# Side-chain replacements in a minibinder against ADP-ribose pyrophosphatase

The target was ADP-ribose pyrophosphatase from Actinomycetes.

Target sequence: MTYVDPALWYEQLATFYGAASGLITDPAGRILMVKPNYRDGWSLPGGVLEHDERPEVGCAREVLEEVGLAVRPGRLLVLDWVPAGDGRPRPFASFLFDCGTVAAGTPIRLQIEELDEYRFVEPAEADGLFPAWATGRLAAALAARRDGGTVYLPMFRS

Starting minibinder sequence: MSKRSRLITGTSKKEREEQEFALDVFEQLQAQGMSDEEIEEFLRYYFGKNPERLEVFLEMFELFIEEQAKQ

Modelled complex:
Amino acid sequence: MTYVDPALWYEQLATFYGAASGLITDPAGRILMVKPNYRDGWSLPGGVLEHDERPEVGCAREVLEEVGLAVRPGRLLVLDWVPAGDGRPRPFASFLFDCGTVAAGTPIRLQIEELDEYRFVEPAEADGLFPAWATGRLAAALAARRDGGTVYLPMFRS
Amino acid sequence: MSKRSRLITGTSKKEREEQEFALDVFEQLQAQGMSDEEIEEFLRYYFGKNPERLEVFLEMFELFIEEQAKQ
Repeated sequence: MTYVDPALWYEQLATFYGAASGLITDPAGRILMVKPNYRDGWSLPGGVLEHDERPEVGCAREVLEEVGLAVRPGRLLVLDWVPAGDGRPRPFASFLFDCGTVAAGTPIRLQIEELDEYRFVEPAEADGLFPAWATGRLAAALAARRDGGTVYLPMFRS
Repeated sequence: MSKRSRLITGTSKKEREEQEFALDVFEQLQAQGMSDEEIEEFLRYYFGKNPERLEVFLEMFELFIEEQAKQ
């Protein structure tokens, strides 16, 4: 009576969207940020994962596409669980990787079809550039990079 | 004639832009101190889901290495 076809079993499982981004700094510790032309606020380079794409692969792909940097994403600094809401039907799991320090003089090749601008931003000023739903994500990432851990949000969001 | 321009052989703008992009990637990875083997591993790991693009990048990388070896 309770047999469930494997295909139906998978259809009923909870799902969420995935996104990945990279924390990239210059030698002075300023944070590489981009301004999308399709919404308010700034973000770290990154984007929505493709089907069957590992988050670190998506991170590297989006960074390369958006700012022309070939990075090897390192440790996961933050996993930010963003609940469904406001027209978005599922949560996002947002993966933020340590993408290291870009060498001085490395050219930035901005993807101008989707991005208006890039900046290397002082940490003290960077938090204010993010949209409200990303509050605290950068601070958590910087703490994780400094302390050697990974932060799960929103549980530890202050 | 630059060594870089000898590697850009595409007949369409899209092909030439992709070749330029591949060379930019190789130069950046070399600047990070990666060996040729490590660069190939990078390409296979991060482009593995796009086999057509991976093939182009691997072919370009072989040519890139050969040009560097000519001194």

All structures and binding effects described here came from computation rather than measurement.

## L29->I

The predicted verdict on L29->I was that binding worsened relative to the starting design, which was the first template (the best design so far, on which each variant was built). Binder L29, in helix 2, had rested against target A70, whereas the variant could not be placed reliably. Isoleucine is similarly hydrophobic but branches next to the backbone, which may have suited this helical site poorly.

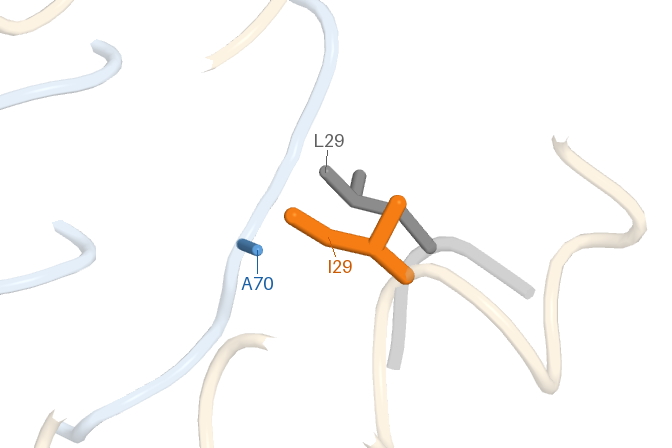
L29->I beside target A70, with the old side chain in gray, the new one in orange and the target in blue. Each close-up shows one of several predicted models, with close polar atoms joined by dashes; the discussion ignores those that don't recur across predictions.

## Q32->D

In terms of predicted binding, Q32->D was a large step backward from the template. Binder Q32, in helix 2, had hydrogen-bonded to the backbone of target A70, and no dependable model emerged with aspartate. Being shorter, negatively charged and unable to donate a hydrogen bond, aspartate probably could not reproduce that interaction.

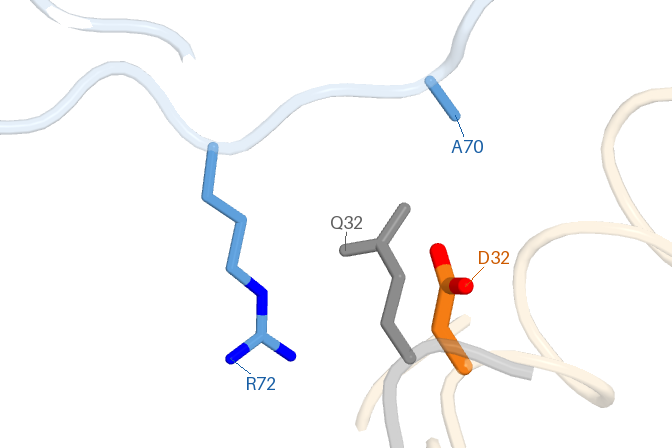
Q32->D with target A70 and R72.

## Q28->T

With Q28->T introduced, the computed affinity for the target fell sharply. From helix 2, binder Q28 had formed hydrogen bonds to the backbone of target G68 and A70 while lying against L69 and A70 in the same loop. The variant's binding mode was uncertain, but threonine plausibly lacked the reach to replace the glutamine amide.

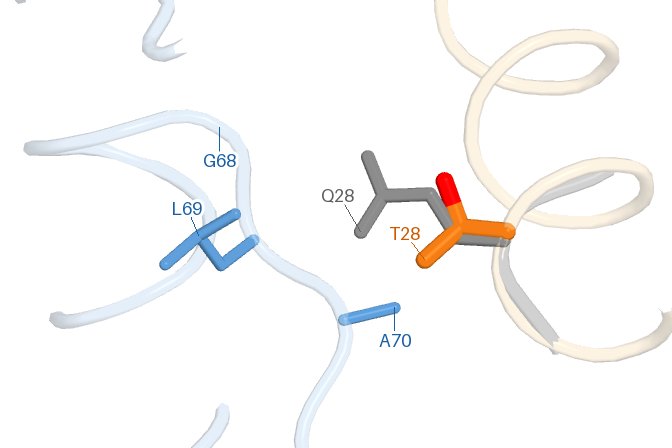
Q28->T, with the variant laid onto the template's pose, near target G68, L69 and A70.

## Y45->W

The Y45->W replacement reduced predicted affinity. Binder Y45, in helix 3, had hydrogen-bonded to target R54 and E56 and packed against them and neighboring V57. The variant gave no trustworthy arrangement, so loss of the hydroxyl and the greater bulk of tryptophan remained only possible causes.

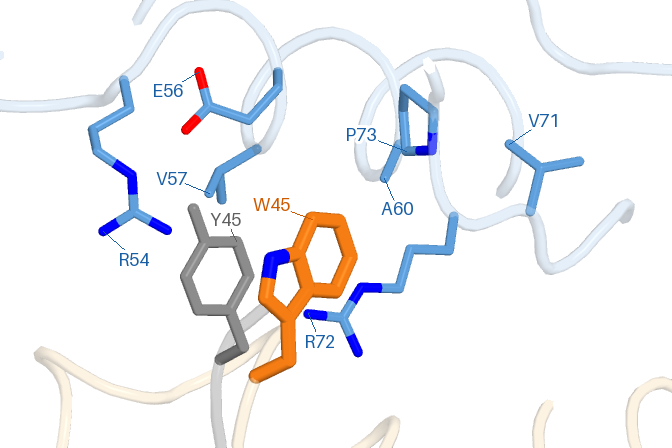
Y45->W amid target residues including R54, E56 and V57.

## Q32->H

The modelled interface after Q32->H was plausibly as stable as before. Histidine kept the hydrogen bond to the backbone of target A70 and added packing against target V71 and R72, suggesting that another neutral donor of similar reach could serve here.

The binder also shifted. Among other changes, binder E38 gained a salt bridge to target R72, binder Q28 lost its bond to target G68, and binder F42 moved from target V71 and R72 to L64. These gains and losses apparently offset one another, and the template kept glutamine.

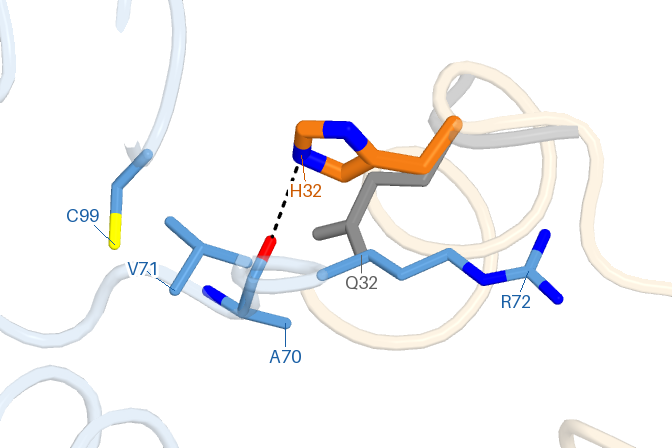
Q32->H, with the old binder laid onto the new pose, beside target A70, V71 and R72.

## Q32->R

For Q32->R, the computed verdict was much poorer binding. No reliable complex was obtained to show what became of the glutamine's bond to target A70. Arginine can donate hydrogen bonds, but its length and its positive charge near target R72 may have been unsuitable. Both charged residues tried here had thus fared far worse than glutamine or histidine.

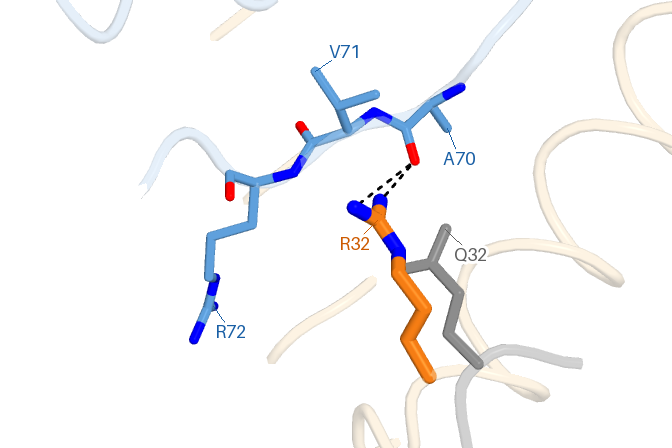
Q32->R with target A70, V71 and R72.

## F42->L

In predicted binding, F42->L was a step backward from the template. The ring of binder F42, in helix 3, had lain against target V71 and R72. The leucine variant's position on the target was unresolved, although a smaller aliphatic group might be expected to cover this stretch of loop less well than a flat ring.

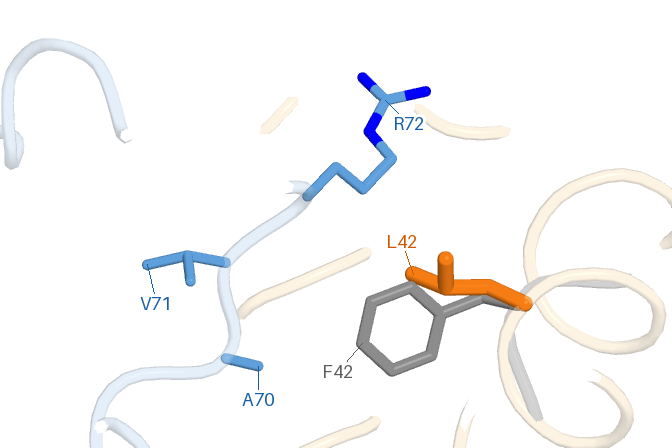
F42->L, with the variant superposed on the template's pose, near target A70, V71 and R72.

## F21->L

With F21->L introduced, predicted affinity rose substantially. Binder F21, in helix 2, had touched target L64 and R109. Leucine retained only the L64 contact, while binder V25 gained packing against target A70. The smaller side chain may have let the helix settle more favorably, although these modest contact changes did not fully explain so large a gain. This variant became the template.

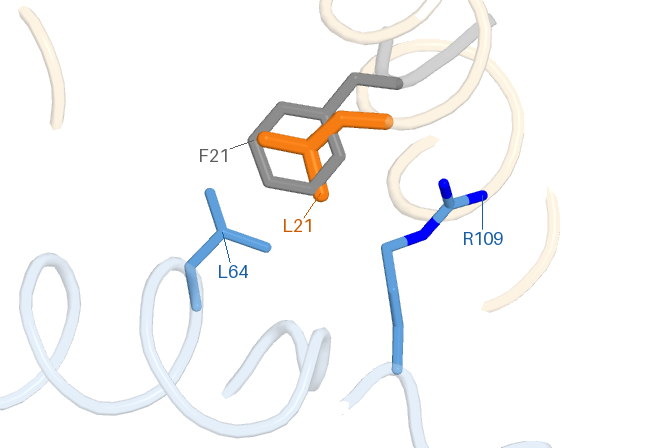
F21->L with target L64 and R109.

## F42->I

The F42->I replacement greatly reduced computed affinity relative to the new template. Whereas phenylalanine had met target V71 and R72, isoleucine made no persistent target contact. Binder Y46 also lost its packing against target R72 and P73, and a new contact between binder L21 and target G68 evidently did not compensate. Together with the leucine result, this suggested that position 42 needed the reach and breadth of an aromatic ring.

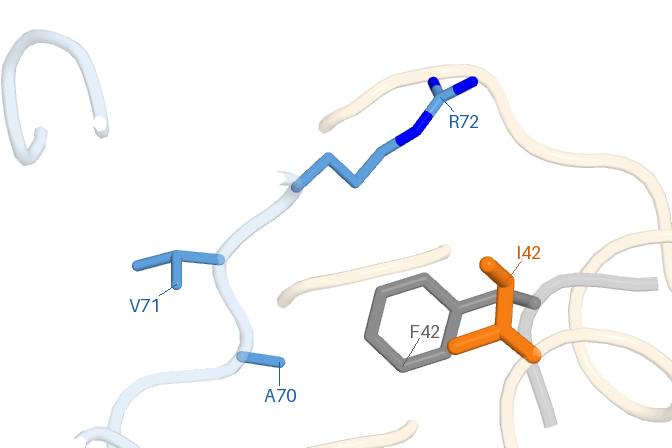
F42->I beside target A70, V71 and R72.

## Q28->F

After Q28->F, the modelled interface was plausibly far less stable. In the template, binder Q28 bonded to the backbone of target G68 and A70 and leaned on target L69 and T106. The variant had no convincing bound arrangement. Phenylalanine offers ample surface but no polar group, so packing alone seemed unable to stand in for those hydrogen bonds.

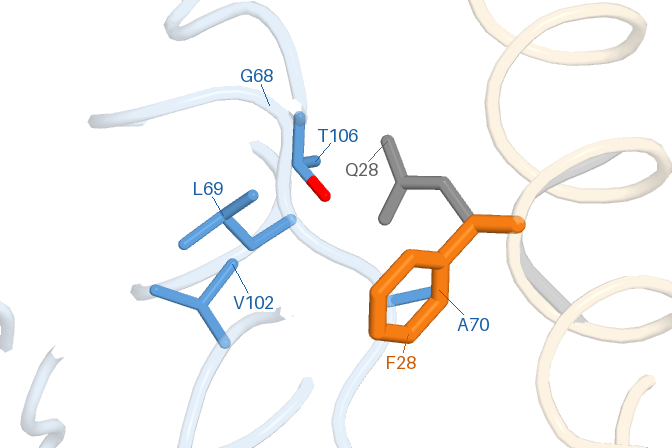
Q28->F, with the variant laid onto the template's pose, near target G68, L69, A70 and T106.

## M34->L

The predicted verdict on M34->L was improved binding. At this binder loop position, both methionine and leucine packed against target R72. The differences lay nearby, where binder Q32 gained a hydrogen bond to that arginine and binder Y46 lost contact with it. The less flexible leucine may have helped hold the arginine within reach of the glutamine. The replacement joined L21 in the template.

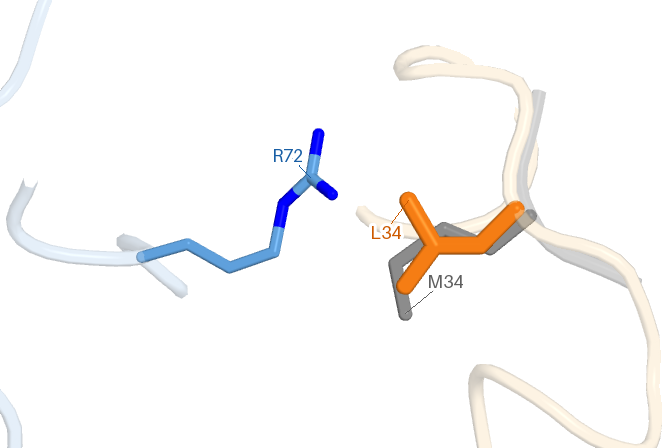
M34->L next to target R72.

## F42->Y

In terms of computed binding, F42->Y was an improvement over the template. Phenylalanine, in this background, had contacted target A70 and R72. Tyrosine lay against target V71 and R72 and formed a hydrogen bond to the V71 backbone, while binder Y46 gained packing against target E56. The benefit probably came from keeping the ring, which leucine and isoleucine lacked, and adding a hydroxyl that could engage the loop's main chain. Y42 was carried forward with L21 and L34.

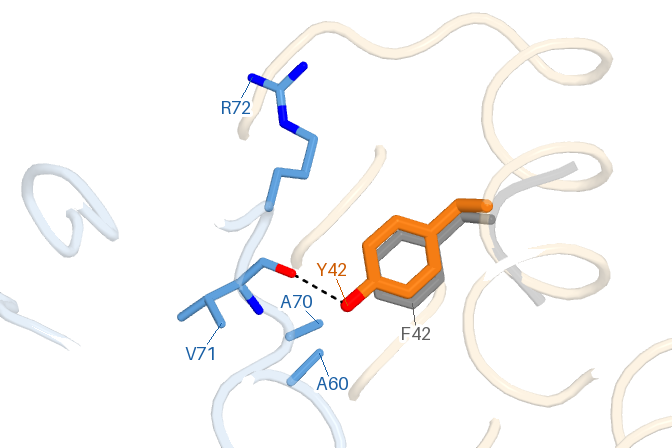
F42->Y with target A60, A70, V71 and R72.

## R4->Y

With R4->Y introduced, predicted affinity held steady. Binder R4, in helix 1, had sat near the similarly charged target R109, whereas tyrosine made no lasting target contact. Elsewhere, binder Q28 gained packing with target A70 and binder Y46 lost it with target E56. Removing the charge brought no net benefit, perhaps because any repulsion had been weak, and the template retained R4.

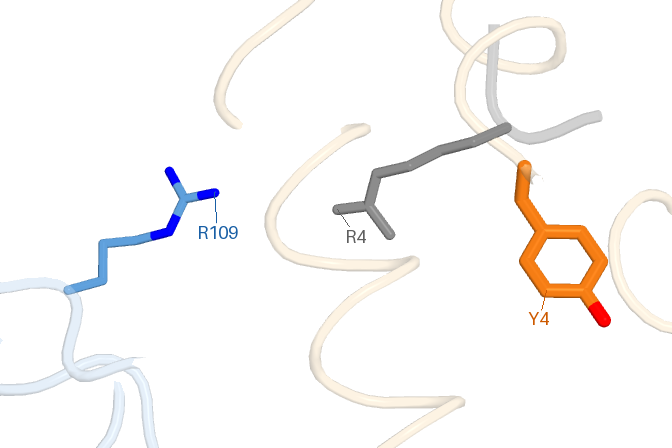
R4->Y and target R109.

## D24->W

The D24->W replacement lowered the expected affinity. Binder D24, in helix 2, had formed a salt bridge with target R109. Tryptophan instead packed against target P107 and R109 and hydrogen-bonded to the backbone of target G68. Binder V25 lost contact with target A70, and binder Q28 exchanged packing against target T106 for A70. The new interactions apparently did not repay the lost charge pair and the disturbance to neighboring residues, and D24 was kept.

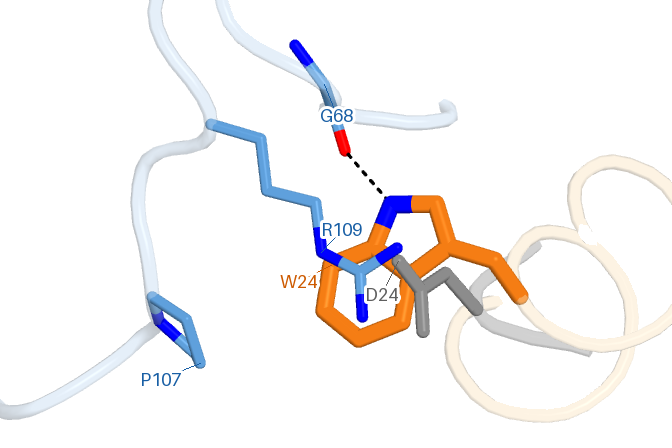
D24->W with target G68, P107 and R109.

## Q28->V

The computed interface after Q28->V was plausibly much less stable. Valine only grazed target A70, replacing neither the glutamine's bonds to the backbone of target G68 and A70 nor its packing against target L69 and T106. Binder V25 also lost contact with target L64, as did binder Y46 with target E56. A short nonpolar residue here therefore appeared to loosen the interface beyond its own site.

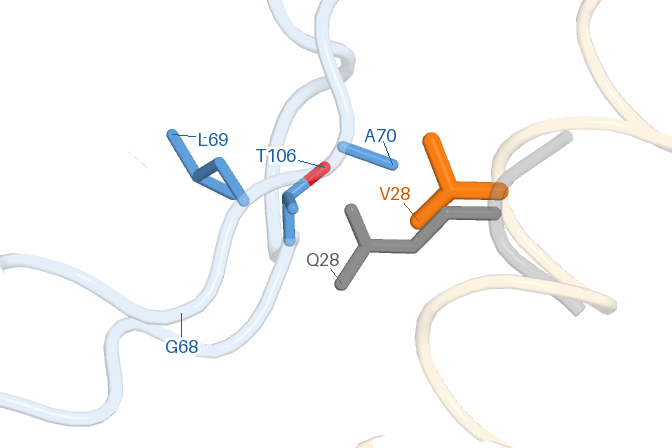
Q28->V near target G68, L69, A70 and T106.

## L29->Y

For L29->Y, the predicted verdict was essentially unchanged binding. Tyrosine preserved the leucine's contact with target A70 and extended to target R72. Binder Q28 and Y46 gained packing against target A70 and R72, respectively, and binder K49 bonded to the backbone of target H51. However, binder Y42 lost its hydrogen bond and packing with target V71, and binder Y46 parted from target E56.

The exchange seemed roughly even, and L29 stayed in the template. Tolerance of tyrosine suggested that the earlier difficulty with isoleucine had concerned shape more than size.

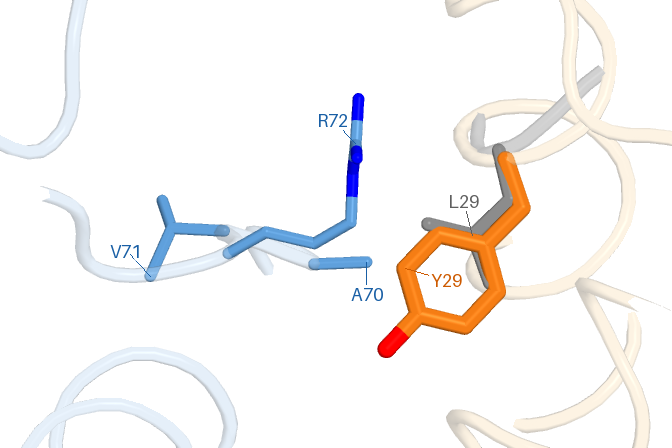
L29->Y beside target A70, V71 and R72.

## Q28->S

In terms of modelled binding, Q28->S fell far behind the template. Serine still hydrogen-bonded to the backbone of target A70 and packed against that residue, but it lacked the glutamine's bond to target G68 and its contacts with target L69 and T106. Polarity alone thus appeared insufficient. Every replacement tried at this position was consistent with a need for both the length and the amide of glutamine.

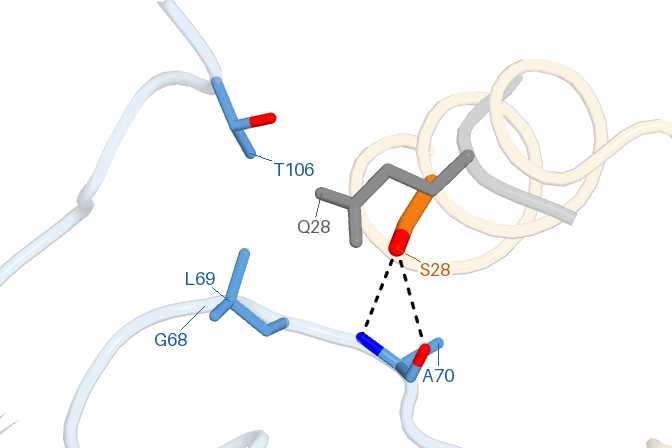
Q28->S with target G68, L69, A70 and T106.

## A69->E

With A69->E introduced, computed affinity stayed about level. Neither alanine nor glutamate at this site in binder helix 4 maintained contact with the target, which probably explained the indifference. Binder Y46 lost its packing against target E56 without evident cost. The replacement was not carried forward.

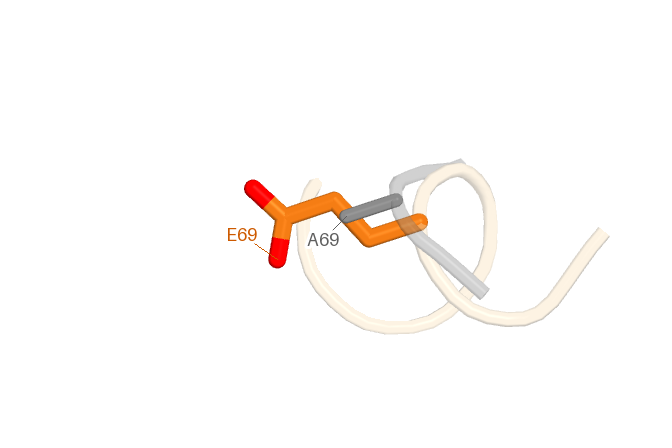
A69->E in the binder, with no target residue near enough to be drawn.

## F21->L + M34->L + F42->Y

The best design overall carried F21->L + M34->L + F42->Y. It was predicted to bind far better than the starting design, and its interface was modelled with confidence.

Final minibinder sequence: MSKRSRLITGTSKKEREEQELALDVFEQLQAQGLSDEEIEEYLRYYFGKNPERLEVFLEMFELFIEEQAKQ

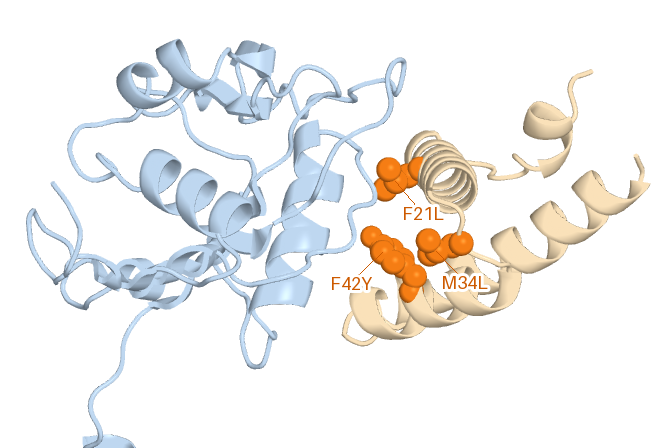
The whole final complex, with the target in pale blue, the binder in pale orange and the side chains of F21->L + M34->L + F42->Y as orange spheres.

## What the predictions favored

The predictions favored a binder whose helices 2 and 3 presented hydrogen-bonding side chains to the backbone of the target loop from G68 to R72. Binder position 28 needed glutamine, which reached target G68 and A70. Position 32 suited a neutral donor of moderate length, either glutamine or histidine. Position 42 called for an aromatic ring, preferably tyrosine with its bond to target V71.

Around these residues, leucine was preferred at binder position 21, against target L64, and at position 34, against target R72, while position 29 accepted leucine or tyrosine. Aspartate at binder position 24, paired with target R109, and tyrosine at position 45, bonded to target E56, were each better than tryptophan. Binder V25, Y46 and F47 packed against the target helix spanning E56 to L64, and binder K49 met target D52, although these positions were not varied. The replacements at binder positions 4 and 69 made little difference.

In the binder, the predictions argued against short or nonpolar residues at 28, charged residues at 32, aliphatic residues at 42, isoleucine at 29 and phenylalanine at 21. They gave no reason to add bulk for the sake of new contacts when doing so cost an existing salt bridge or backbone hydrogen bond.